A tryptophan stands out on this target: a broad, flat aromatic side chain on a helix, in a site that also offers methionines, leucines and alanines, with charged residues among them. Any binder has to find a use for that greasy surface without mishandling the charges. The target is a protein from a bacterial toxin-antitoxin system, from the Bacillota, and the binder is a 94-residue minibinder.

Target sequence: MKIHFAYYNQYKNGIDIAFSDNTLLFLSCAEAEKNLHTTPNSQRLIDNLAIDNPLMYAALALDCELQAWADAMDEDWSS

Starting binder: SEKAAFVAQHPDLYLMVRKFQKNKKMWKKFLDILIELAKNSERFKSGIYRFPDEDEVYTGEELIELLEEFRDAENPQDVDAENVLFIQVSVGNN

Folding the sequences together gives this model.
Amino acid sequence: MKIHFAYYNQYKNGIDIAFSDNTLLFLSCAEAEKNLHTTPNSQRLIDNLAIDNPLMYAALALDCELQAWADAMDEDWSS
Amino acid sequence: SEKAAFVAQHPDLYLMVRKFQKNKKMWKKFLDILIELAKNSERFKSGIYRFPDEDEVYTGEELIELLEEFRDAENPQDVDAENVLFIQVSVGNN
């Protein structure tokens, strides 16, 4: 079962997801993020990902990768 | 320039691409996800695209081939982060 499309619903602060078998799912951003450990920097990036690229956000959330991506965003990427 | 203006519209997504370029494991994971999303989108695959500041036109299927090359690059930091950003935005917009 694969994500067919996803879009951000500003009224519910979540993502409406359609799967390839026509299954529909609402992904609450509050629920997806409730156990995340973020900084102001990584939280801003995650919030903007949901709005600007809801397909990527949904894929990360459903694969339980949001924490790893938030941690990567907070790492020092110096030489 | 058209490329610079495009990056300015998506500063946070650009930062994410640049961060992933510094970690080969995360780069491959990021690109694997993006490739899968692109392959599952008939809208994207049949679309016609042109990178900022370039004249050459690509189909979505051709962009997927480019993503596979970028994912498998020996040094991800040599990949044009602005072009990856463009593809990511093109796949993600509904």

The tryptophan is Trp69. Around the site are Met56, Ala72, Met73 and Trp77, along with Arg44, Glu65 and Lys2. The starting binder has no reliably modelled way of sitting on any of them. Every structure and every effect on binding described here was computed by a structure prediction model judging the interface, not measured. Each trial changes two residues of the incumbent, the best design so far, and replaces it only if the prediction improves.

## Trial 1: positions 19 and 88

The mutations are tryptophan in place of Lys19, on helix 2 of the binder, and arginine in place of Gln88, on helix 6. With no dependable pose to start from, neither old residue has contacts we can trust.

For this binder, the pair is predicted to hinder binding, and the starting design stays the incumbent. The new pose is no more trustworthy than the old one, so the contacts cannot explain the result.

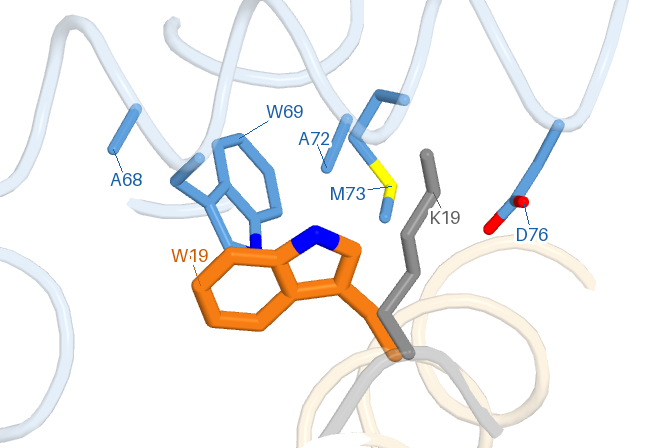
Tryptophan in place of Lys19, with the old binder laid onto the new pose: old side chain gray, new one orange, and target residues, including Trp69, Ala72 and Met73, blue. The close-ups each come from a single predicted structure, whose polar contacts are dashed; the description keeps to bonds found in a majority of the models.

## Trial 2: positions 15 and 88

Here glutamate goes in place of Leu15, on helix 2, and phenylalanine in place of Gln88, on helix 6. Again, the old residues have no contacts worth quoting.

An acid on helix 2 and a ring on helix 6 of the binder: together they are predicted to strengthen binding to the target, by a large margin. This is the new incumbent. Glu15 forms a salt bridge with the target's Arg44 and rests on Leu45. Phe88 lies against Asn53 and Met56, while its backbone hydrogen-bonds to Asn53. The likely reason is complementary chemistry, with opposite charges in one place and a greasy ring on a greasy side chain in the other, though the trial cannot divide the credit.

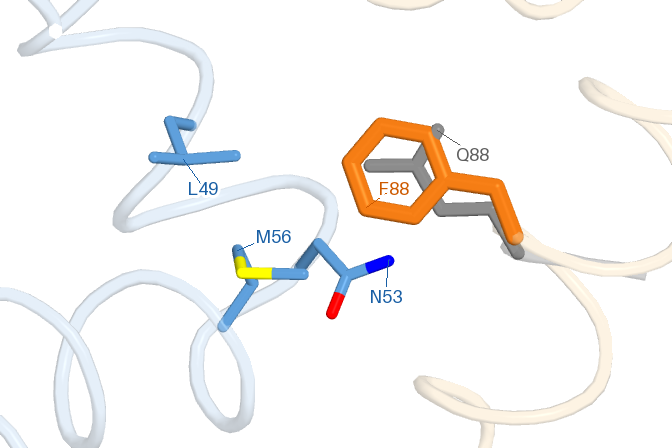
Phenylalanine in place of Gln88, with target residues Leu49, Asn53 and Met56.

## Trial 3: positions 26 and 86

The mutations are phenylalanine in place of Met26, on helix 3, and tyrosine in place of Phe86, on helix 6. Met26 sits against the target's Ala68 and Ala72; Phe86 has no lasting contact with the target.

Placed in the incumbent, the pair is predicted to shift binding unfavorably, and strongly so. The incumbent stays. The model loses its confident pose, which leaves no contacts to say which mutation is responsible.

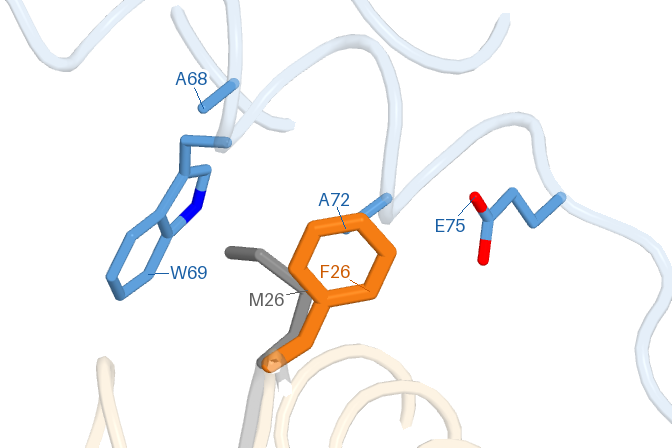
Phenylalanine in place of Met26, laid onto the earlier design's pose, with target residues Ala68, Trp69, Ala72 and Glu75.

## Trial 4: positions 12 and 37

Phenylalanine goes in place of Asp12, on helix 2, and alanine in place of Leu37, on helix 3. Asp12 has a salt bridge with Arg44, a hydrogen bond to Asn48, and packing against Leu45 and Asn48. Leu37 nestles against Leu55, Met56 and Ala59.

Flag on this pair: possible affinity loss, predicted to be large. The incumbent stays. No trustworthy pose survives. Alanine's small side chain probably cannot fill leucine's place, but the part played by Phe12 is unresolved.

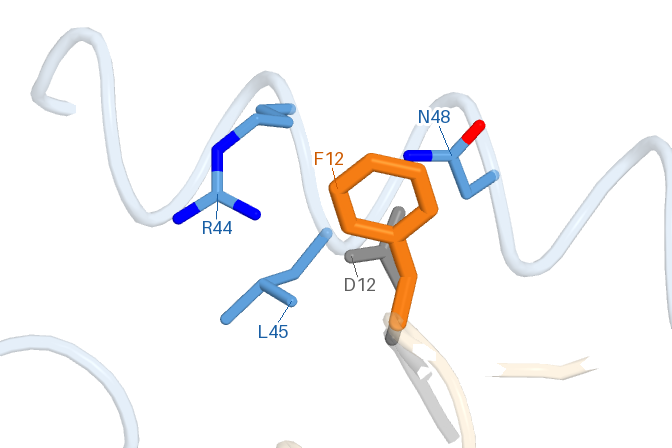
Phenylalanine in place of Asp12, with target residues Arg44, Leu45 and Asn48.

## Trial 5: positions 36 and 77

The mutations are arginine in place of Glu36, on helix 3, and isoleucine in place of Gln77, in a loop. Glu36 only grazes the target's Lys2, and Gln77 makes no lasting contact.

In summary, for these two mutations and binding to the target, the predicted direction is downward, and steeply. The incumbent stays. Arg36 gains a salt bridge with Asp63, while Ile77 still touches nothing consistently. One possible reason is that a second positive charge near Lys2 is unwelcome, and the new salt bridge does not make up for it.

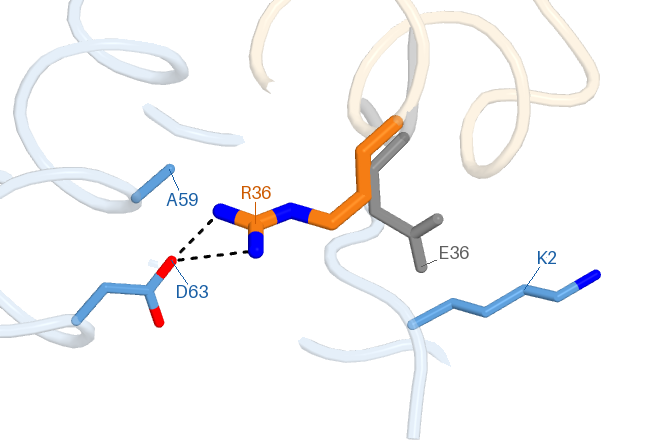
Arginine in place of Glu36, with target residues Lys2, Ala59 and Asp63.

## Trial 6: positions 13 and 92

Glutamate goes in place of Leu13, on helix 2, and threonine in place of Gly92, on helix 6. Leu13 packs against Asp52 of the target; Gly92 lightly brushes Asn53 and Leu55.

For this binder, the pair is predicted to hinder binding badly, so the incumbent stays. The confident pose is gone. Glutamate carries the same charge as Asp52, so repulsion may contribute, though the threonine could matter too.

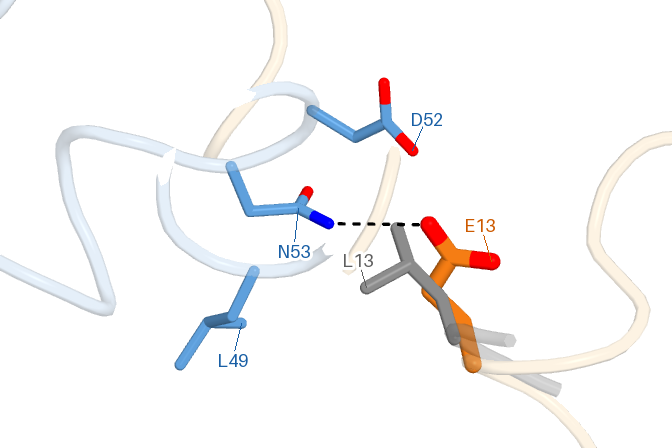
Glutamate in place of Leu13, with target residues Leu49, Asp52 and Asn53.

## Trial 7: positions 15 and 36

The mutations are tryptophan in place of Glu15 and aspartate in place of Glu36. Glu15 holds its salt bridge with Arg44 and leans on Leu45; Glu36 has only its faint touch on Lys2.

A ring for an acid on helix 2, and a shorter acid on helix 3 of the binder: the pair is predicted to weaken binding to the target. The incumbent stays. Trp15 packs against Leu45 and Met73, and Asp36 forms a salt bridge with Lys2. Elsewhere, Phe20 loses Ala72 and Lys22 loses Trp77, while Met26 gains Trp77. The likeliest cost is the missing negative charge opposite Arg44.

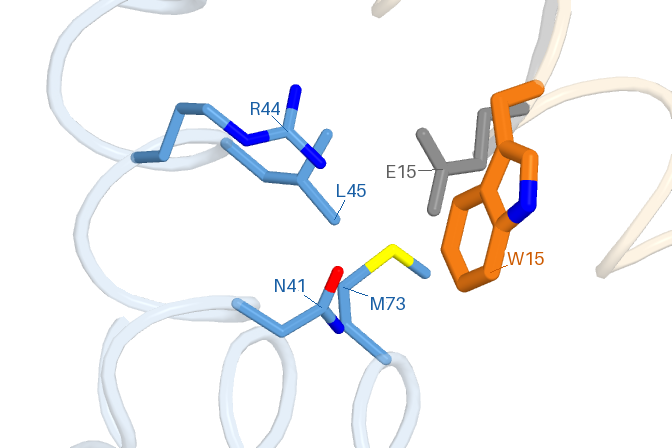
Tryptophan in place of Glu15, with target residues Asn41, Arg44, Leu45 and Met73.

## Trial 8: positions 30 and 37

Tyrosine goes in place of Phe30 and methionine in place of Leu37, both on helix 3. Phe30 packs against Met56 and Trp69, and Leu37 against Leu55, Met56 and Ala59.

Introduced into the incumbent, these mutations are predicted to shift binding unfavorably, by a large margin. The incumbent stays. The model cannot settle on a pose. Both replacements resemble the originals, and the contacts do not explain so large a drop.

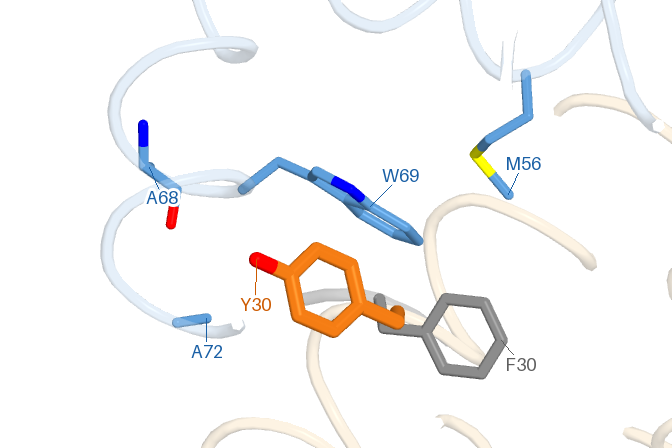
Tyrosine in place of Phe30, with target residues Met56, Ala68, Trp69 and Ala72.

## Trial 9: positions 15 and 34

The mutations are tyrosine in place of Glu15 and isoleucine in place of Leu34, on helix 3. Glu15 pairs with Arg44 and touches Leu45; Leu34 packs against Met56.

Flag on this pair: possible affinity loss, again predicted to be large. The incumbent stays, and the variant has no dependable pose. Tyrosine has no negative charge to offer Arg44, which may be part of the problem. Whether isoleucine's different shape adds to it is unknown.

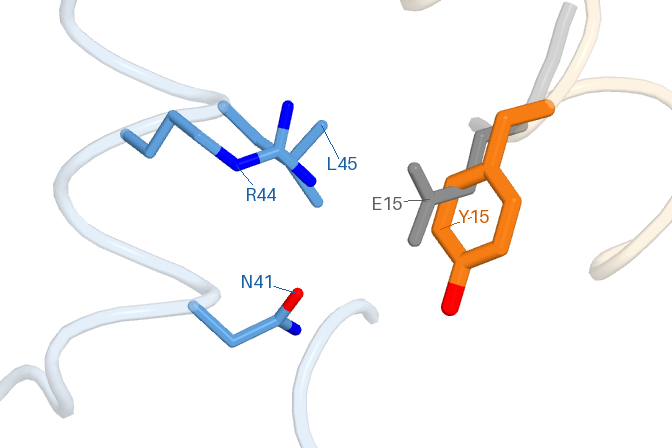
Tyrosine in place of Glu15, with target residues Asn41, Arg44 and Leu45.

## Trial 10: positions 30 and 88

Leucine goes in place of Phe30 and isoleucine in place of Phe88. Phe30 covers Met56 and Trp69. Phe88 packs against Asn53 and Met56, with its backbone hydrogen-bonded to Asn53.

Summing up these two mutations and binding to the target, the predicted direction is sharply downward. The incumbent stays. Leu30 keeps both of its neighbors, and Ile88 keeps the backbone hydrogen bond but loses its packing. Ile33 trades Met56 for Leu60. The loss of two aromatic rings from a greasy interface is a plausible cause.

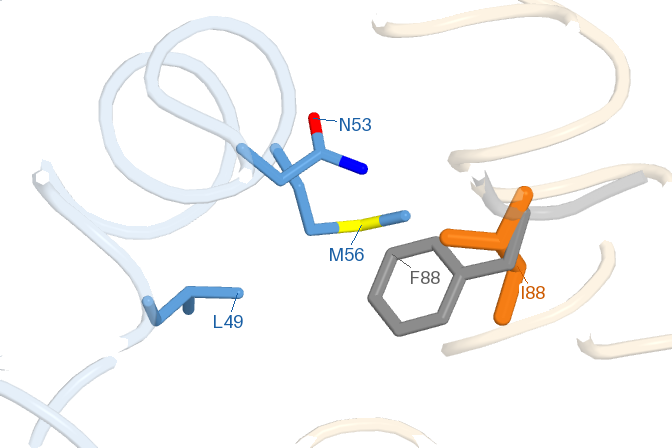
Isoleucine in place of Phe88, with target residues Leu49, Asn53 and Met56.

## Trial 11: positions 34 and 88

The mutations are glutamate in place of Leu34 and arginine in place of Phe88. Both old side chains pack against the target's Met56, and Phe88 also covers Asn53 and has its backbone hydrogen bond there.

For this binder, the pair is predicted to hinder binding severely. The incumbent stays, and no pose can be trusted. Two charged side chains now replace greasy ones beside Met56, which is probably a poor exchange.

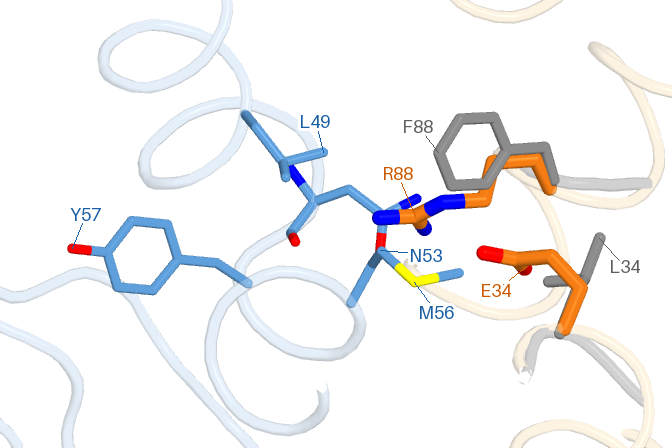
Arginine in place of Phe88 and glutamate in place of Leu34, laid onto the earlier design's pose, with target residues Leu49, Asn53, Met56 and Tyr57.

## Trial 12: positions 13 and 20

Glutamate goes in place of Leu13 and histidine in place of Phe20, both on helix 2. Leu13 packs against Asp52; Phe20 packs against Trp69, Ala72 and Met73.

A charge and a more polar ring on helix 2 of the binder: the pair is predicted to weaken binding to the target greatly. The incumbent stays, with the variant's pose unresolved. Histidine is smaller and more polar than phenylalanine, so it may suit the greasy patch around Trp69 less well.

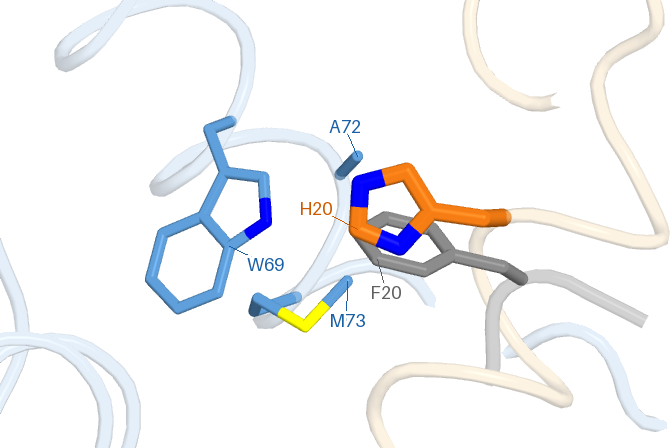
Histidine in place of Phe20, with target residues Trp69, Ala72 and Met73.

## Trial 13: positions 30 and 33

The mutations are tyrosine in place of Phe30 and leucine in place of Ile33, both on helix 3. Phe30 packs against Met56 and Trp69, and Ile33 against Met56.

Placed in the incumbent, the pair is predicted to leave binding about where it was, and the incumbent stays. Tyr30 keeps Trp69 but loses Met56, while Leu33 holds Met56 and adds Leu60. His10 gains a hydrogen bond to Asp52, but Met16 loses Leu45 and Leu49. Gains and losses may simply cancel.

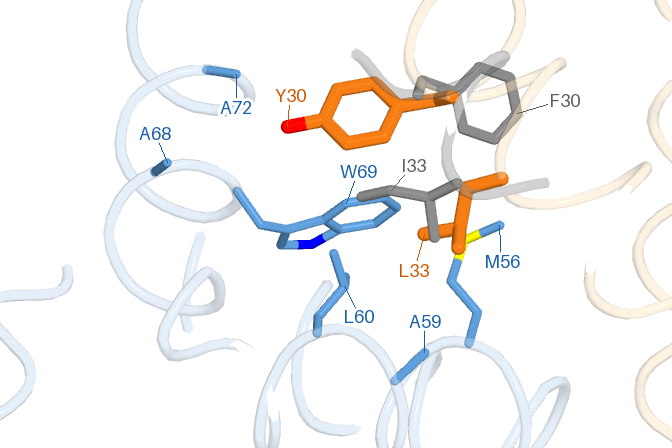
Tyrosine in place of Phe30 and leucine in place of Ile33, with target residues including Met56, Leu60 and Trp69.

## Trial 14: positions 12 and 88

Histidine goes in place of Asp12 and leucine in place of Phe88. Asp12 has its salt bridge with Arg44 and its contacts with Leu45 and Asn48; Phe88 has its packing on Asn53 and Met56 and its backbone hydrogen bond.

Flag on this pair: possible affinity loss, predicted to be large. The incumbent stays. His12 keeps everything but the salt bridge. Leu88 keeps only the backbone hydrogen bond, perhaps because leucine lacks the broad face of a ring.

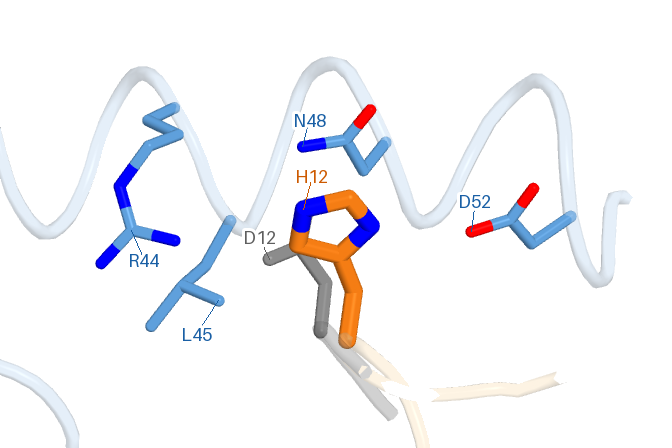
Histidine in place of Asp12, with target residues Arg44, Leu45, Asn48 and Asp52.

## Trial 15: positions 13 and 88

The mutations are arginine in place of Leu13 and tyrosine in place of Phe88. Leu13 packs against Asp52, and Phe88 against Asn53 and Met56.

In short, for this pair and binding to the target, the predicted direction is strongly downward. The incumbent stays, and the confident pose disappears. Both mutations add polarity where the binder had purely greasy side chains, which may be the common fault.

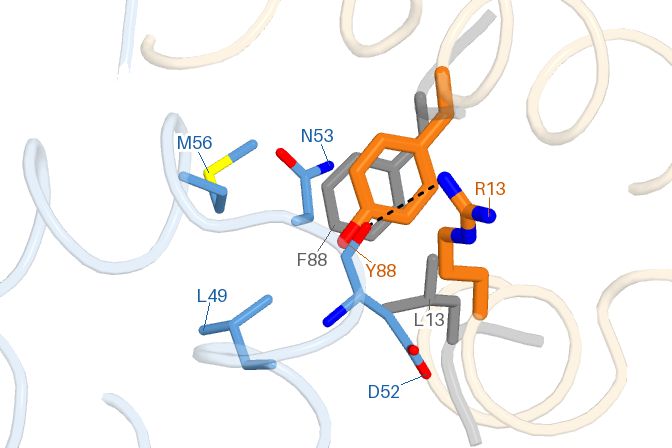
Tyrosine in place of Phe88 and arginine in place of Leu13, with target residues Leu49, Asp52, Asn53 and Met56.

## Trial 16: positions 13 and 40

Tryptophan goes in place of Leu13 and arginine in place of Asn40, on helix 3. Leu13 packs against Asp52; Asn40 packs against Lys2 and hydrogen-bonds to it.

For this binder, the pair is predicted to hinder binding by a wide margin. The incumbent stays, and the pose is lost. Arginine would set a positive charge beside the positive Lys2, a likely source of strain, though the much larger Trp13 may share the blame.

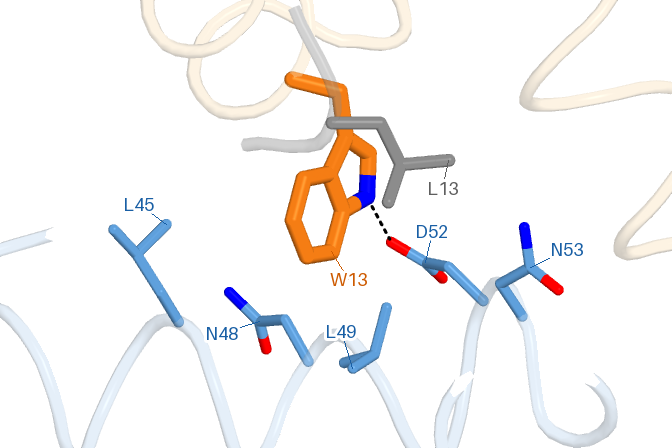
Tryptophan in place of Leu13, with target residues Leu45, Asn48, Leu49, Asp52 and Asn53.

## Trial 17: positions 12 and 26

The mutations are glycine in place of Asp12 and phenylalanine in place of Met26. Asp12 has the salt bridge with Arg44, plus its contacts with Leu45 and Asn48. Met26 packs against Ala68 and Ala72.

A side chain removed from helix 2 and a ring added to helix 3 of the binder: the pair is predicted to strengthen binding to the target, by a large margin. It becomes the new incumbent. Gly12 barely grazes Leu45 and Asn48, while Phe26 packs against Ala72 and Trp77. His10 gains a hydrogen bond to Asp52, Leu13 reaches Asn53, and Lys19 hydrogen-bonds to the backbone of Glu75. Phe20 loses Ala72, and Asn23 loses a hydrogen bond to Glu75. An aromatic ring beside Trp77 may help, but Phe26 did badly in trial 3 with a different partner, so the credit stays shared.

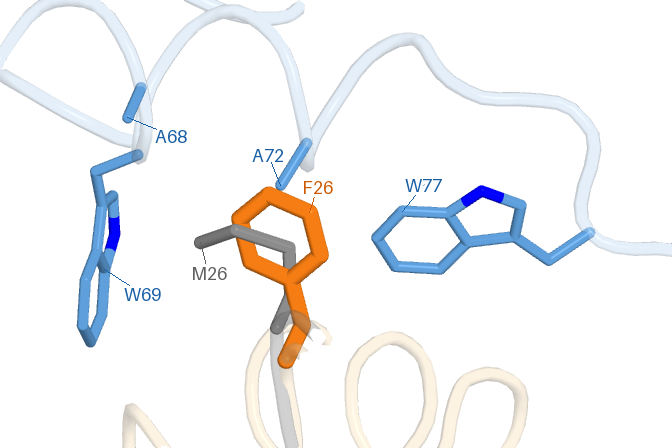
Phenylalanine in place of Met26, with target residues Ala68, Trp69, Ala72 and Trp77.

## Trial 18: positions 15 and 37

Leucine goes in place of Glu15 and phenylalanine in place of Leu37. Glu15 pairs with Arg44 and touches Leu45; Leu37 packs against Leu55, Met56 and Ala59.

Placed in the new incumbent, the pair is predicted to shift binding unfavorably, and heavily. The incumbent stays, and the variant has no reliable pose. Leucine cannot answer Arg44's charge, which may account for some of the loss.

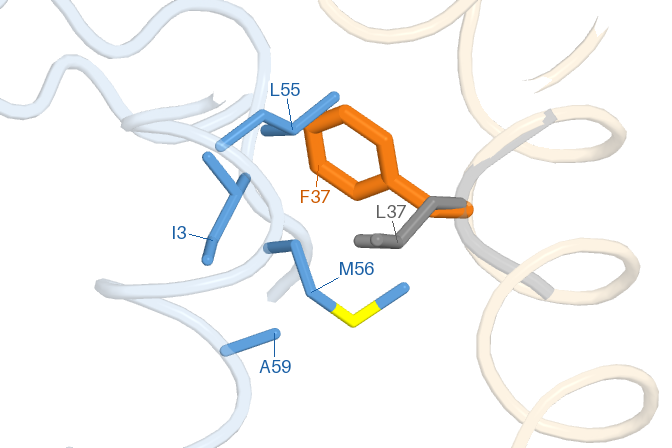
Phenylalanine in place of Leu37, laid onto the earlier design's pose, with target residues Ile3, Leu55, Met56 and Ala59.

## Trial 19: positions 15 and 92

The mutations are lysine in place of Glu15 and lysine in place of Gly92. Glu15 has its salt bridge with Arg44 and its contact with Leu45; Gly92 just brushes Asn53 and Leu55.

Flag on this pair: possible affinity loss, predicted to be large. The incumbent stays, and no confident pose remains. Lysine turns an attraction to Arg44 into a likely repulsion, though the second lysine may also do harm.

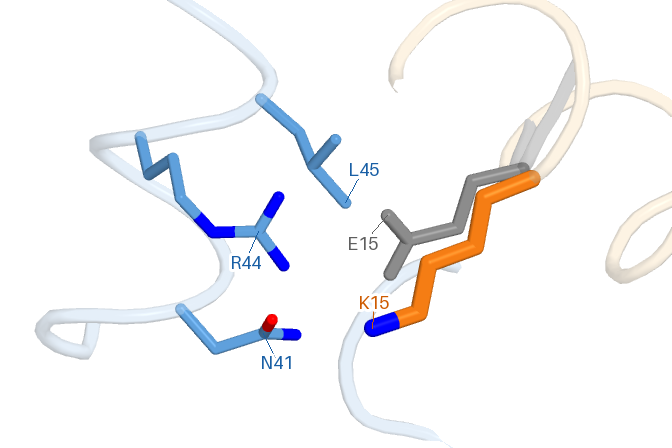
Lysine in place of Glu15, laid onto the earlier design's pose, with target residues Asn41, Arg44 and Leu45.

## The best design, and what this target wants

The overall best is the design from trial 17. It differs from the start by Gly12, Glu15, Phe26 and Phe88, and is predicted to bind far better.

Final binder: SEKAAFVAQHPGLYEMVRKFQKNKKFWKKFLDILIELAKNSERFKSGIYRFPDEDEVYTGEELIELLEEFRDAENPQDVDAENVLFIFVSVGNN

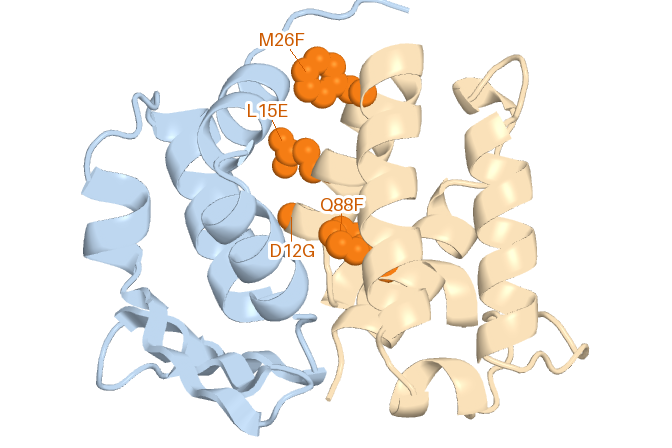
The whole final complex, target in pale blue and binder in pale orange, with the side chains that differ from the start shown as orange spheres.

The predictions favor a greasy core with a few well-placed charges. Facing Arg44, position 15 wants an acid: tryptophan, tyrosine, leucine and lysine all do worse there, though always alongside another mutation. Asp12 also paired with Arg44, yet the best design does without it, so one acid there may be enough.

Around Met56, the predictions favor Phe88 and Leu37. Isoleucine, leucine, tyrosine and arginine all fare far worse at 88, as do alanine, methionine and phenylalanine at 37, again always in pairs. Leu34 looks best left alone too, and a charge there is a poor bet. Against Trp69, Phe20 and Phe30 supply rings. Tyrosine at 30 is tolerated in one pairing but not in another. Phe26 beside Trp77 looks promising together with Gly12, but is unproven alone.

Near Asp52, Leu13 outperforms glutamate, arginine and tryptophan in the pairs tried. Lys19 hydrogen-bonds to the backbone of Met73 and Glu75, and Lys29 forms a salt bridge with Glu65; both look worth keeping, though neither was tested in a confident pose. What to avoid, on this evidence, is added positive charge near Arg44 or Lys2, and charged side chains pressed against Met56.